# Reshaping a nanobody's interface with an MmcQ/YjbR family protein

The target was an MmcQ/YjbR family DNA-binding protein from a Candidatus Saccharibacteria bacterium. Its binding site was a largely helical surface mixing leucines with polar and charged residues.

Target sequence: MTRQEIDKFLMNLPGVWLDYPFEEGVAVYRFGEPDGKMIAIVQDNSKPLKVSLRCDPLLAKNLRQKFETVLPGENLDKKRWNTVLCSGQLSKDEVFDLARHSYQLALDG

Starting nanobody: QVQLVESGGGSVQAGGSLRLSCVASGDTPSIKSAGWFRQAPGKEREGVAALYVSFGLTYYADSVKGRFTVSLDNAKNTVYLQMNSLKPEDTALYYCAAGRVLPGRIFDPSKYRYWGQGTQVTVSA

In silico complex, binder last:
Amino acid sequence: MTRQEIDKFLMNLPGVWLDYPFEEGVAVYRFGEPDGKMIAIVQDNSKPLKVSLRCDPLLAKNLRQKFETVLPGENLDKKRWNTVLCSGQLSKDEVFDLARHSYQLALDG
Amino acid sequence: QVQLVESGGGSVQAGGSLRLSCVASGDTPSIKSAGWFRQAPGKEREGVAALYVSFGLTYYADSVKGRFTVSLDNAKNTVYLQMNSLKPEDTALYYCAAGRVLPGRIFDPSKYRYWGQGTQVTVSA
């Protein structure tokens, strides 16, 4: 998975906008008003690409138990966030499913 | 709408095997979870085995772990239950269920929207 592929996917989600609130190379994707909920954090310069996504707590735990490339969210609520190493263990479609899941959680509130 | 059709039930002696199939039709892309429930006469419906469609996550009741295997063939929209080392206490009507159920509720029958009509499994001593 490439940085451009995840960007294109996230930016096609209704109401999602891109923010760089920290250092360059750490993109924060938000849903909603200027104080919008974070749905994804992407580190441009990591190899493999790191994508942090909000996740249902039990699903997050199950994914971490099964996949070595699914880690607790870096500098985030570890119960509600995973950091995915996009090295190919999860397919492109699986990463997109997790991104959609994160978006749906933000819609729900 | 999603329709679920079970097959593969029957009678077998204890120690035998059966393979149940559940074919889904209709709006199958909306399904995120599928599984097998069973109900013996006079008992409540209970979860047996289930999967969260993405990521290959599977779940089993303690009473069937190591004996039963749930699997999915996406190309055929079919969920299987391979039942090995069957025991008389496995005798029940087996139902396929599908919905958008998260792992924490995977064995809660009230959370599944779609249900098959059931297929009987009878295990004699």

All structures and outcomes were computed, and none was measured experimentally. Residues are numbered sequentially along each chain, without an antibody numbering scheme. Each trial made substitutions in the reference, meaning the best binder so far, and was judged against it.

## CDR2 and CDR3 around target Lys66 and Leu58

Trial 1 combined Gly56Arg, Leu57Val and Leu102Phe, and its predicted affinity came out behind the starting design's. Binder Gly56 had formed a backbone hydrogen bond to target Lys66, while binder Leu57 and Leu102 had rested against target Asn62 and Asp56, respectively. The variant could not be placed reliably, so repulsion between the new arginine and target Lys66 was only a possible explanation.

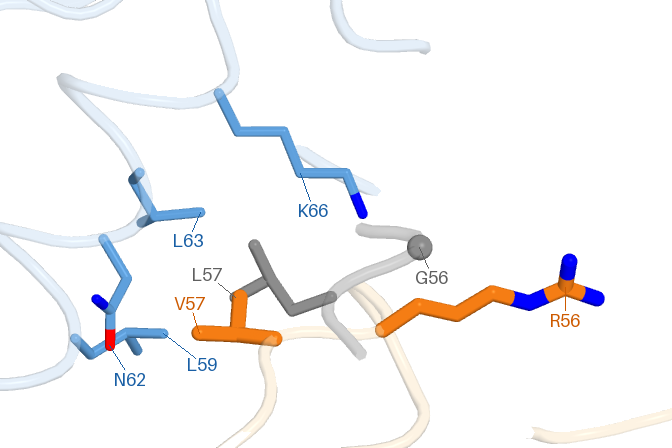
Leu57Val and Gly56Arg near target Asn62 and Lys66, with old side chains gray, new ones orange and target residues blue. Each close-up shows one of several predicted models, with close polar atoms joined by dashes; the text follows the consensus of the predictions, so the two can differ.

Trial 2 introduced Gly56Asp, Leu57Ile and Gly104Pro, and the target was predicted to be held far more tightly. Binder Asp56 kept the backbone bond to target Lys66, Ile57 added contact with target Leu63, and Pro104 settled against target Gln104 and Leu105, whereas glycine had only grazed target Leu58.

The binder also shifted. Its Lys32 formed a salt bridge with target Asp97, while Ser54 lost its hydrogen bond there and Leu102 and Pro103 left their earlier packing partners. Added nonpolar contact and charge pairing probably helped, though no substitution could be credited alone. This variant became the reference.

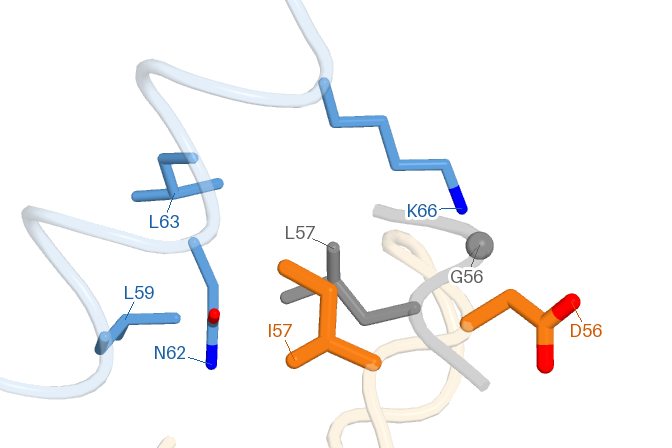
Leu57Ile and Gly56Asp near target Asn62, Leu63 and Lys66.

In trial 3, Ser54Tyr with Pro104Arg gave far weaker computed binding than the reference. Binder Ser54 had skimmed target Glu94 and Asp97, and Pro104 had lain against target Gln104 and Leu105. No dependable complex emerged, perhaps because one or both larger side chains lacked room.

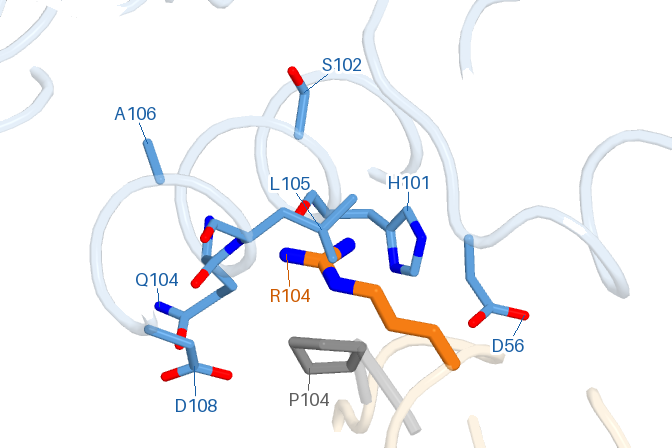
Pro104Arg, overlaid on the earlier design's pose, near target His101, Gln104 and Leu105.

Trial 4 made Tyr52Gln, Phe55Tyr and Ile57His, which according to the model greatly decreased binding. The original residues had covered a largely nonpolar patch including target Leu59, Leu63, Phe67 and Leu98. The variant's placement was uncertain, but all three replacements were more polar, and burying polar groups without partners is generally costly.

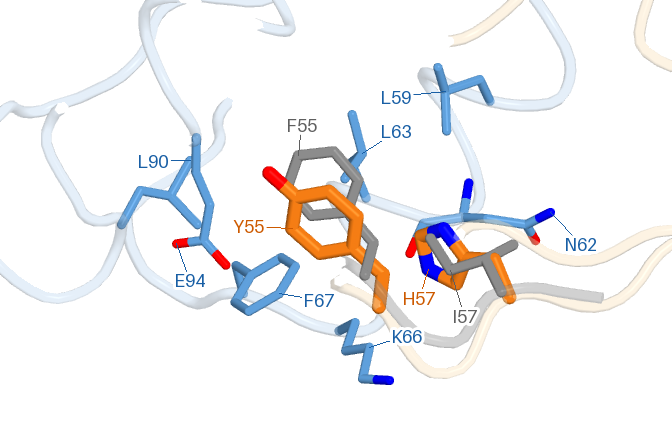
Phe55Tyr and Ile57His, overlaid on the earlier design's pose, near target Leu63, Lys66 and Phe67.

Swapping in Ile57Leu, Gly99Ala and Pro104Ala in trial 5 was expected to leave an about equally good binder, so the reference stayed. Leucine reached target Asn62 and Leu63 as isoleucine had, and binder position 99 made no lasting contact either way. Binder Ala104 touched the target only lightly, while Tyr59 traded a hydrogen bond to the backbone of target Leu59 for packing against target Asn62.

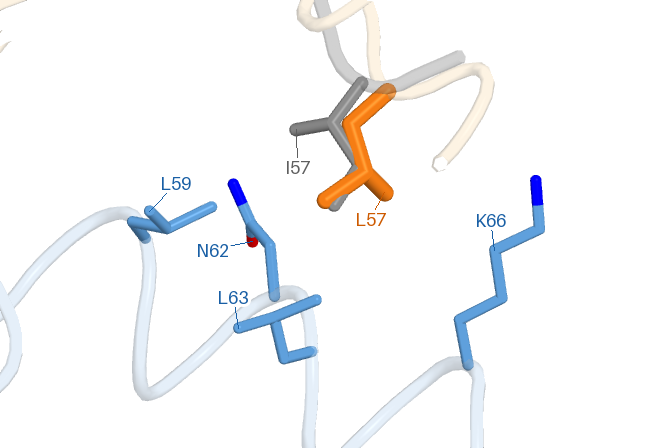
Ile57Leu near target Leu59, Asn62 and Leu63.

## Around target Glu94, Phe67 and Gln104

For Ser54Leu and Pro103Glu in trial 6, the model expected binding to fall. Binder Leu54 made fuller contact with target Glu94 than serine had, and Pro104 gained contact with target His101. However, where Pro103 had merely brushed that histidine, glutamate brought a negative charge near target Asp108. Repulsion plausibly outweighed the added packing.

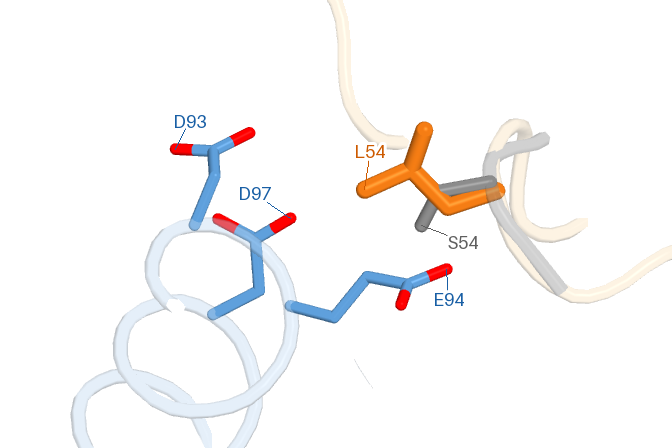
Ser54Leu near target Asp93, Glu94 and Asp97.

Trial 7 paired Phe55Tyr with Tyr59Trp, and the modelled affinity came out far behind the reference's. Binder Phe55 had nestled among target Leu63, Phe67, Glu94 and Leu98, with a backbone bond to Lys66; tyrosine kept only the Phe67 contact. Binder Trp59 stayed against target Leu58 but lost the hydrogen bonds to target Leu59 and Asn62. The Asp108 residues of the two chains also drew close, so several penalties may have combined.

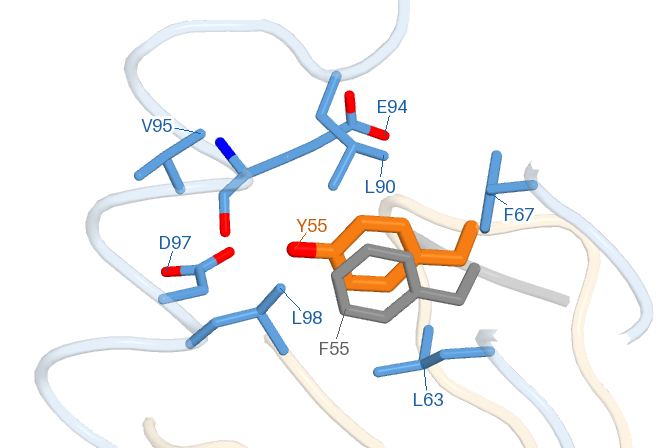
Phe55Tyr near target Leu63, Phe67, Glu94 and Leu98.

With Phe55Leu and Val101Tyr in trial 8, the target was predicted to be held more tightly, and both were carried forward. Binder Leu55 kept the phenylalanine's contacts except target Leu98. Binder Tyr101 lay against target Arg100 and Gln104, whereas valine had scarcely reached the arginine. Binder Pro104 gained packing against target His101, while Leu102 lost it against target Leu98 and His101. A broad ring suits the flanks of long polar side chains, which may explain the gain, although Val101Tyr was not tested alone.

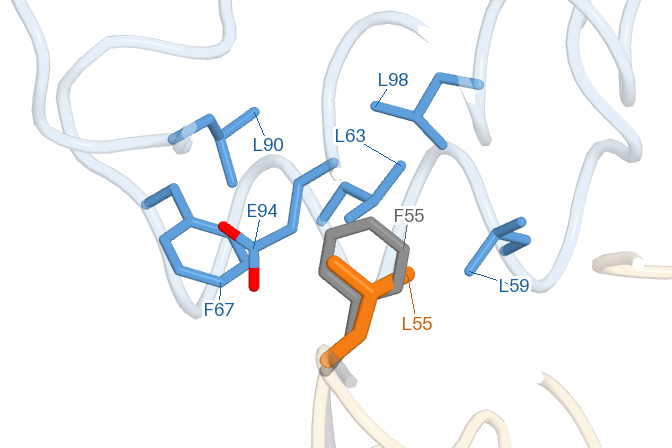
Phe55Leu near target Leu63, Phe67, Glu94 and Leu98.

In trial 9, Leu55Tyr, Asp56Tyr and Arg105Lys gave weaker computed binding than the new reference. Binder Tyr55 added contacts with target Leu90 and Leu98 and a hydrogen bond to the backbone of target Glu94, while Tyr56 preserved the backbone bond to target Lys66. Binder Lys105, however, lost the arginine's salt bridge to target Asp108. Keeping the charge had not kept the interaction, and that loss may have outweighed the new contacts.

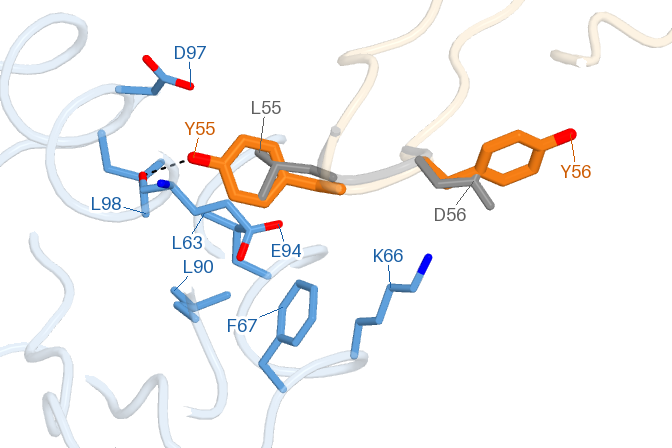
Leu55Tyr and Asp56Tyr near target Lys66, Phe67, Leu90 and Glu94.

## CDR3 beside target His101

Trial 10 made Leu55Ser, Pro103Asn and Pro104Gln, which in the structural model sharply decreased binding. Binder Leu55 had contacted target Leu63, Phe67 and Glu94, and the prolines had sat by target His101, with Pro104 also covering target Gln104 and Leu105. No trustworthy pose was found. Lost nonpolar surface and a more flexible CDR3 were both plausible causes.

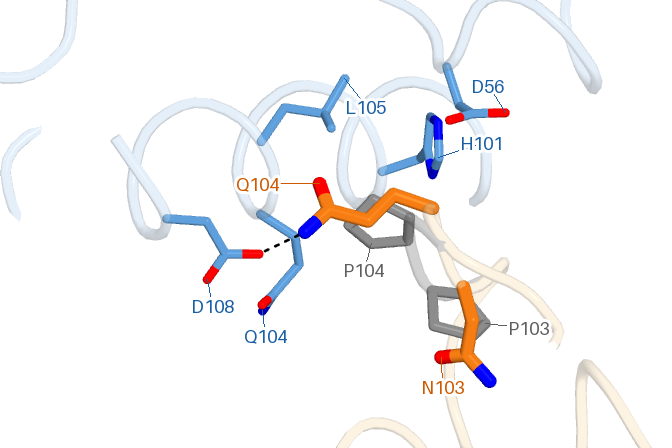
Pro104Gln and Pro103Asn near target His101, Gln104 and Leu105.

Introducing Ser54Tyr, Leu102Asn and Lys111Arg in trial 11 was expected to leave a weaker binder. Its Tyr54 only grazed target Glu94, and Arg111 maintained the lysine's salt bridge to target Asp108. Binder Asn102 kept the backbone hydrogen bond to target His101 but lost the leucine's packing against target Asp97, the most visible candidate for the decline.

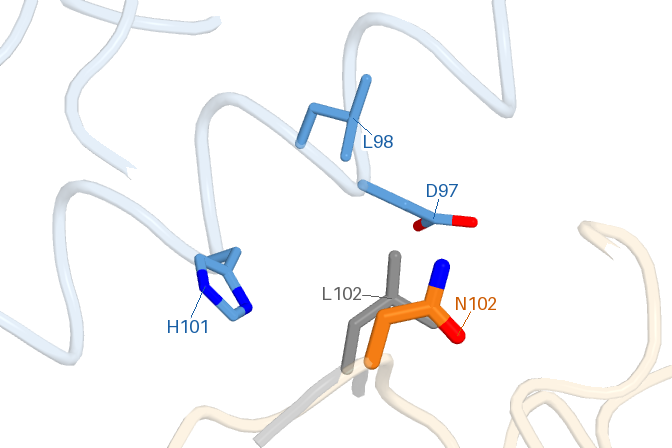
Leu102Asn near target Asp97, Leu98 and His101.

## CDR2 along target Leu59 and Asn62

For Ile57Trp and Pro103Ser in trial 12, the model expected binding to fall steeply. Binder Ile57 had fitted against target Asn62 and Leu63, while Pro103 had made little contact. The variant had no reliable placement; tryptophan may have crowded the helix, or serine may have loosened CDR3.

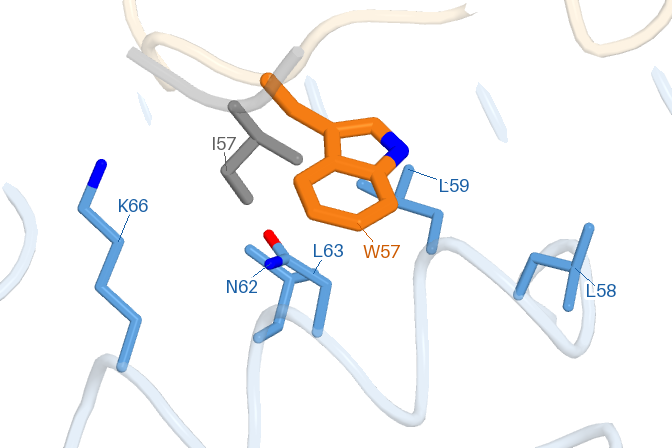
Ile57Trp near target Asn62, Leu63 and Lys66.

Trial 13 combined Tyr52Val and Ile57Leu, and its predicted affinity came out far behind. Binder Val52 hardly reached target Leu59, which the tyrosine had covered. Binder Leu57 retained the isoleucine's partners and added target Lys66, and some packing elsewhere rearranged. Since Ile57Leu had been tolerated in trial 5, losing the ring at binder position 52 was the likelier cause.

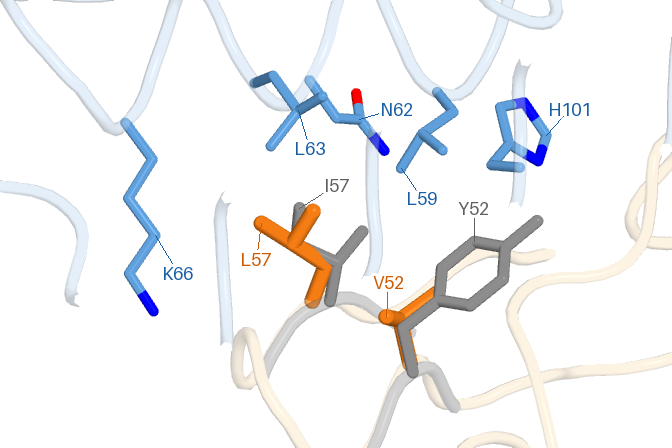
Ile57Leu and Tyr52Val near target Leu59, Asn62 and Leu63.

With Tyr59Leu and Pro104Val in trial 14, the target was predicted to be held about as tightly, and neither was adopted. Valine reproduced the proline's contacts with target His101, Gln104 and Leu105. Binder Leu59 only skimmed target Leu58 and Asn62, giving up the tyrosine's packing and its hydrogen bond to Asn62. Those interactions were apparently dispensable here, or the valine offset their loss.

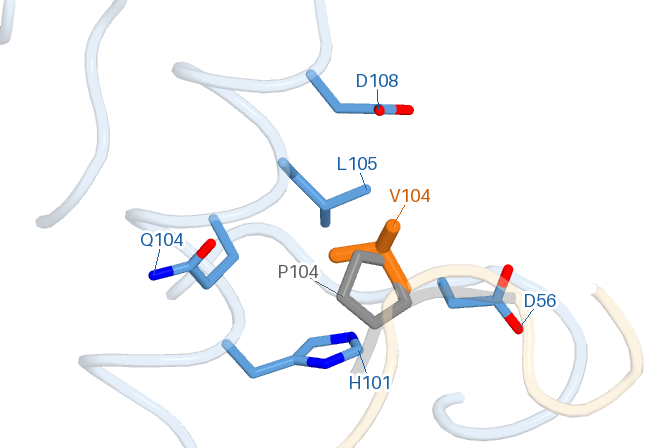
Pro104Val near target His101, Gln104 and Leu105.

## Both loops across target Leu59, Leu98 and His101

In trial 15, Arg100Ser with Pro103Val gave stronger computed binding, and the variant became the reference. Binder position 100 had no persistent target contact before or after, and Val103 brushed target His101 as proline had, so direct contacts did not explain the gain. Nearby, binder Leu102 regained packing against target Leu98 and His101 while Pro104 lost its contact with that histidine, suggesting that the loop had resettled.

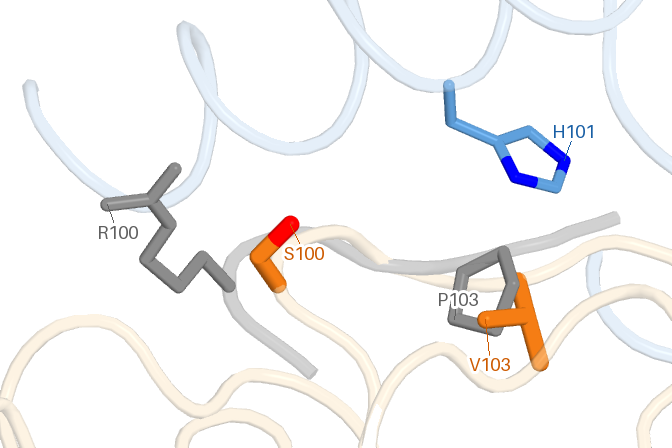
Pro103Val and Arg100Ser shown with target His101.

Trial 16 made Tyr52Phe and Leu102Asn, which according to the model greatly decreased binding. Binder Phe52 still covered target Leu59, although Tyr59 lost packing against target Asn62. Binder Asn102 kept its backbone bond but none of the leucine's packing against target Asp97, Leu98 and His101. As in trial 11, a polar amide seemed a poor replacement for that leucine.

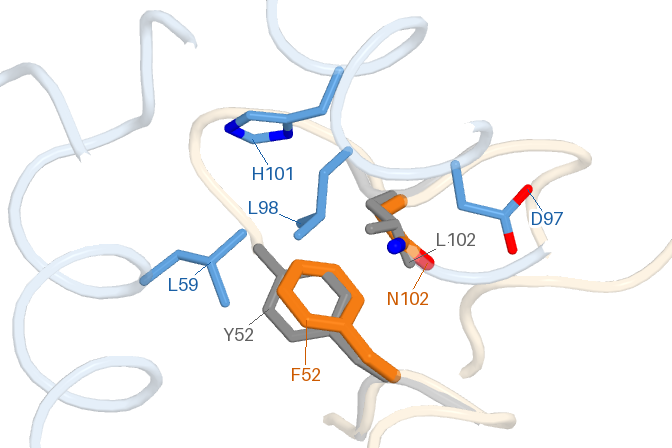
Leu102Asn and Tyr52Phe near target Leu59, Asp97, Leu98 and His101.

Swapping in Tyr52Phe, Tyr101Phe and Arg105Asp in trial 17 was predicted to leave a weaker binder. Both phenylalanines preserved the tyrosines' packing. Binder Asp105 retained a backbone hydrogen bond to target Asp56 but could not form the salt bridge to target Asp108. This echoed trial 9, though the missing hydroxyls might also have mattered.

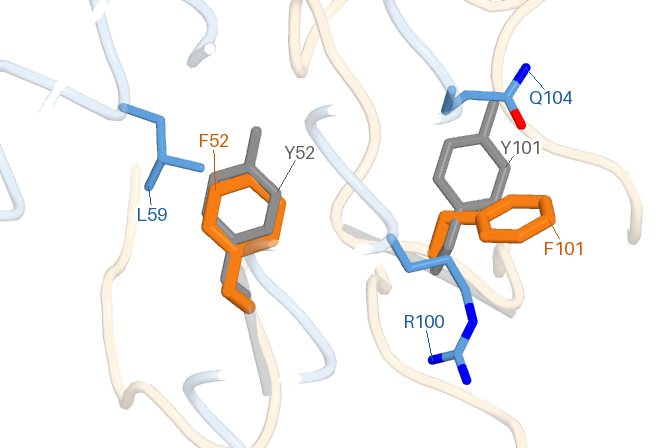
Tyr101Phe and Tyr52Phe near target Leu59, Arg100 and Gln104.

For Tyr52Phe, Asp56Ser and Tyr59Thr in trial 18, the model expected binding to fall. Binder Phe52 stayed against target Leu59, and Ser56 kept the backbone bond to target Lys66 but offered it no complementary charge. Binder Thr59 held on to target Leu58 and lost Asn62, while binder Ser54 gained a hydrogen bond to target Asp97. Because trial 14 had tolerated reduced contact with target Asn62, the contacts singled out no cause.

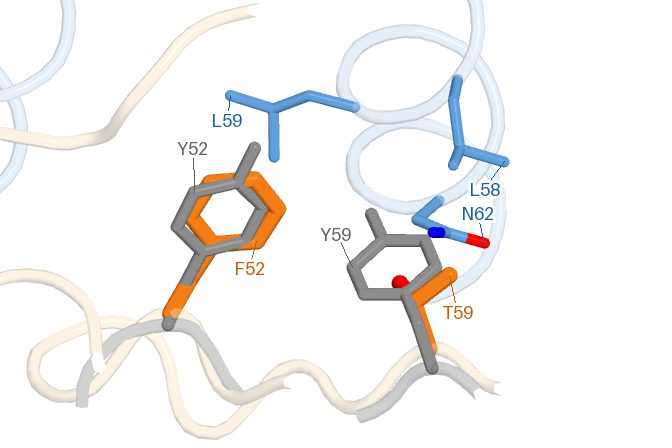
Tyr59Thr and Tyr52Phe near target Leu58, Leu59 and Asn62.

## The whole interface

The best design was that of trial 15, carrying Phe55Leu, Gly56Asp, Leu57Ile, Arg100Ser, Val101Tyr, Pro103Val and Gly104Pro. It was predicted to bind far better than the starting nanobody, with a confidently modelled interface.

Final sequence: QVQLVESGGGSVQAGGSLRLSCVASGDTPSIKSAGWFRQAPGKEREGVAALYVSLDITYYADSVKGRFTVSLDNAKNTVYLQMNSLKPEDTALYYCAAGSYLVPRIFDPSKYRYWGQGTQVTVSA

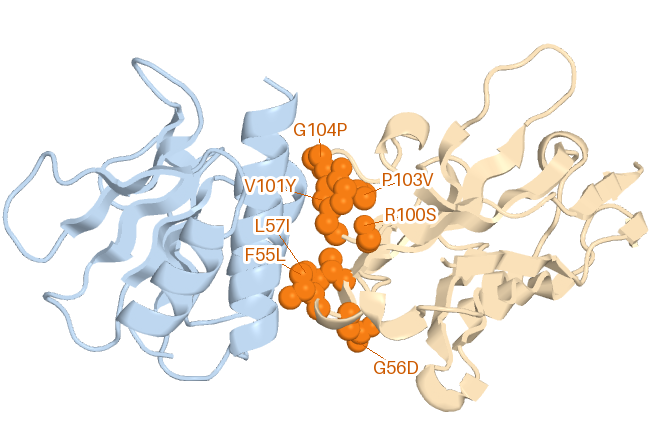
The final complex, with the target pale blue, the binder pale orange and side chains that differ from the start as orange spheres.

Substitutions were always tried in groups, so preferences at single positions remained inferences. In CDR2, the predictions favored Tyr52 over target Leu59, a nonpolar residue such as Leu55 against target Leu63 and Phe67, and isoleucine or leucine at position 57. Binder Asp56 bonded to target Lys66 through its backbone, and position 59 accepted tyrosine or leucine.

In CDR3, they favored an aromatic residue at 101 against target Arg100 and Gln104, leucine at 102 against target Asp97, Leu98 and His101, and compact nonpolar residues at 103 and 104. Salt bridges completed the interface, from binder Lys32 to target Asp97 and from binder Arg105 and Lys111 to target Asp108.

The predictions disfavored binders that replaced Tyr52, Leu102 or Arg105, enlarged Ser54, carried a hydroxyl at 55 or an aromatic ring at 57, or put polar or charged side chains at 103 or 104.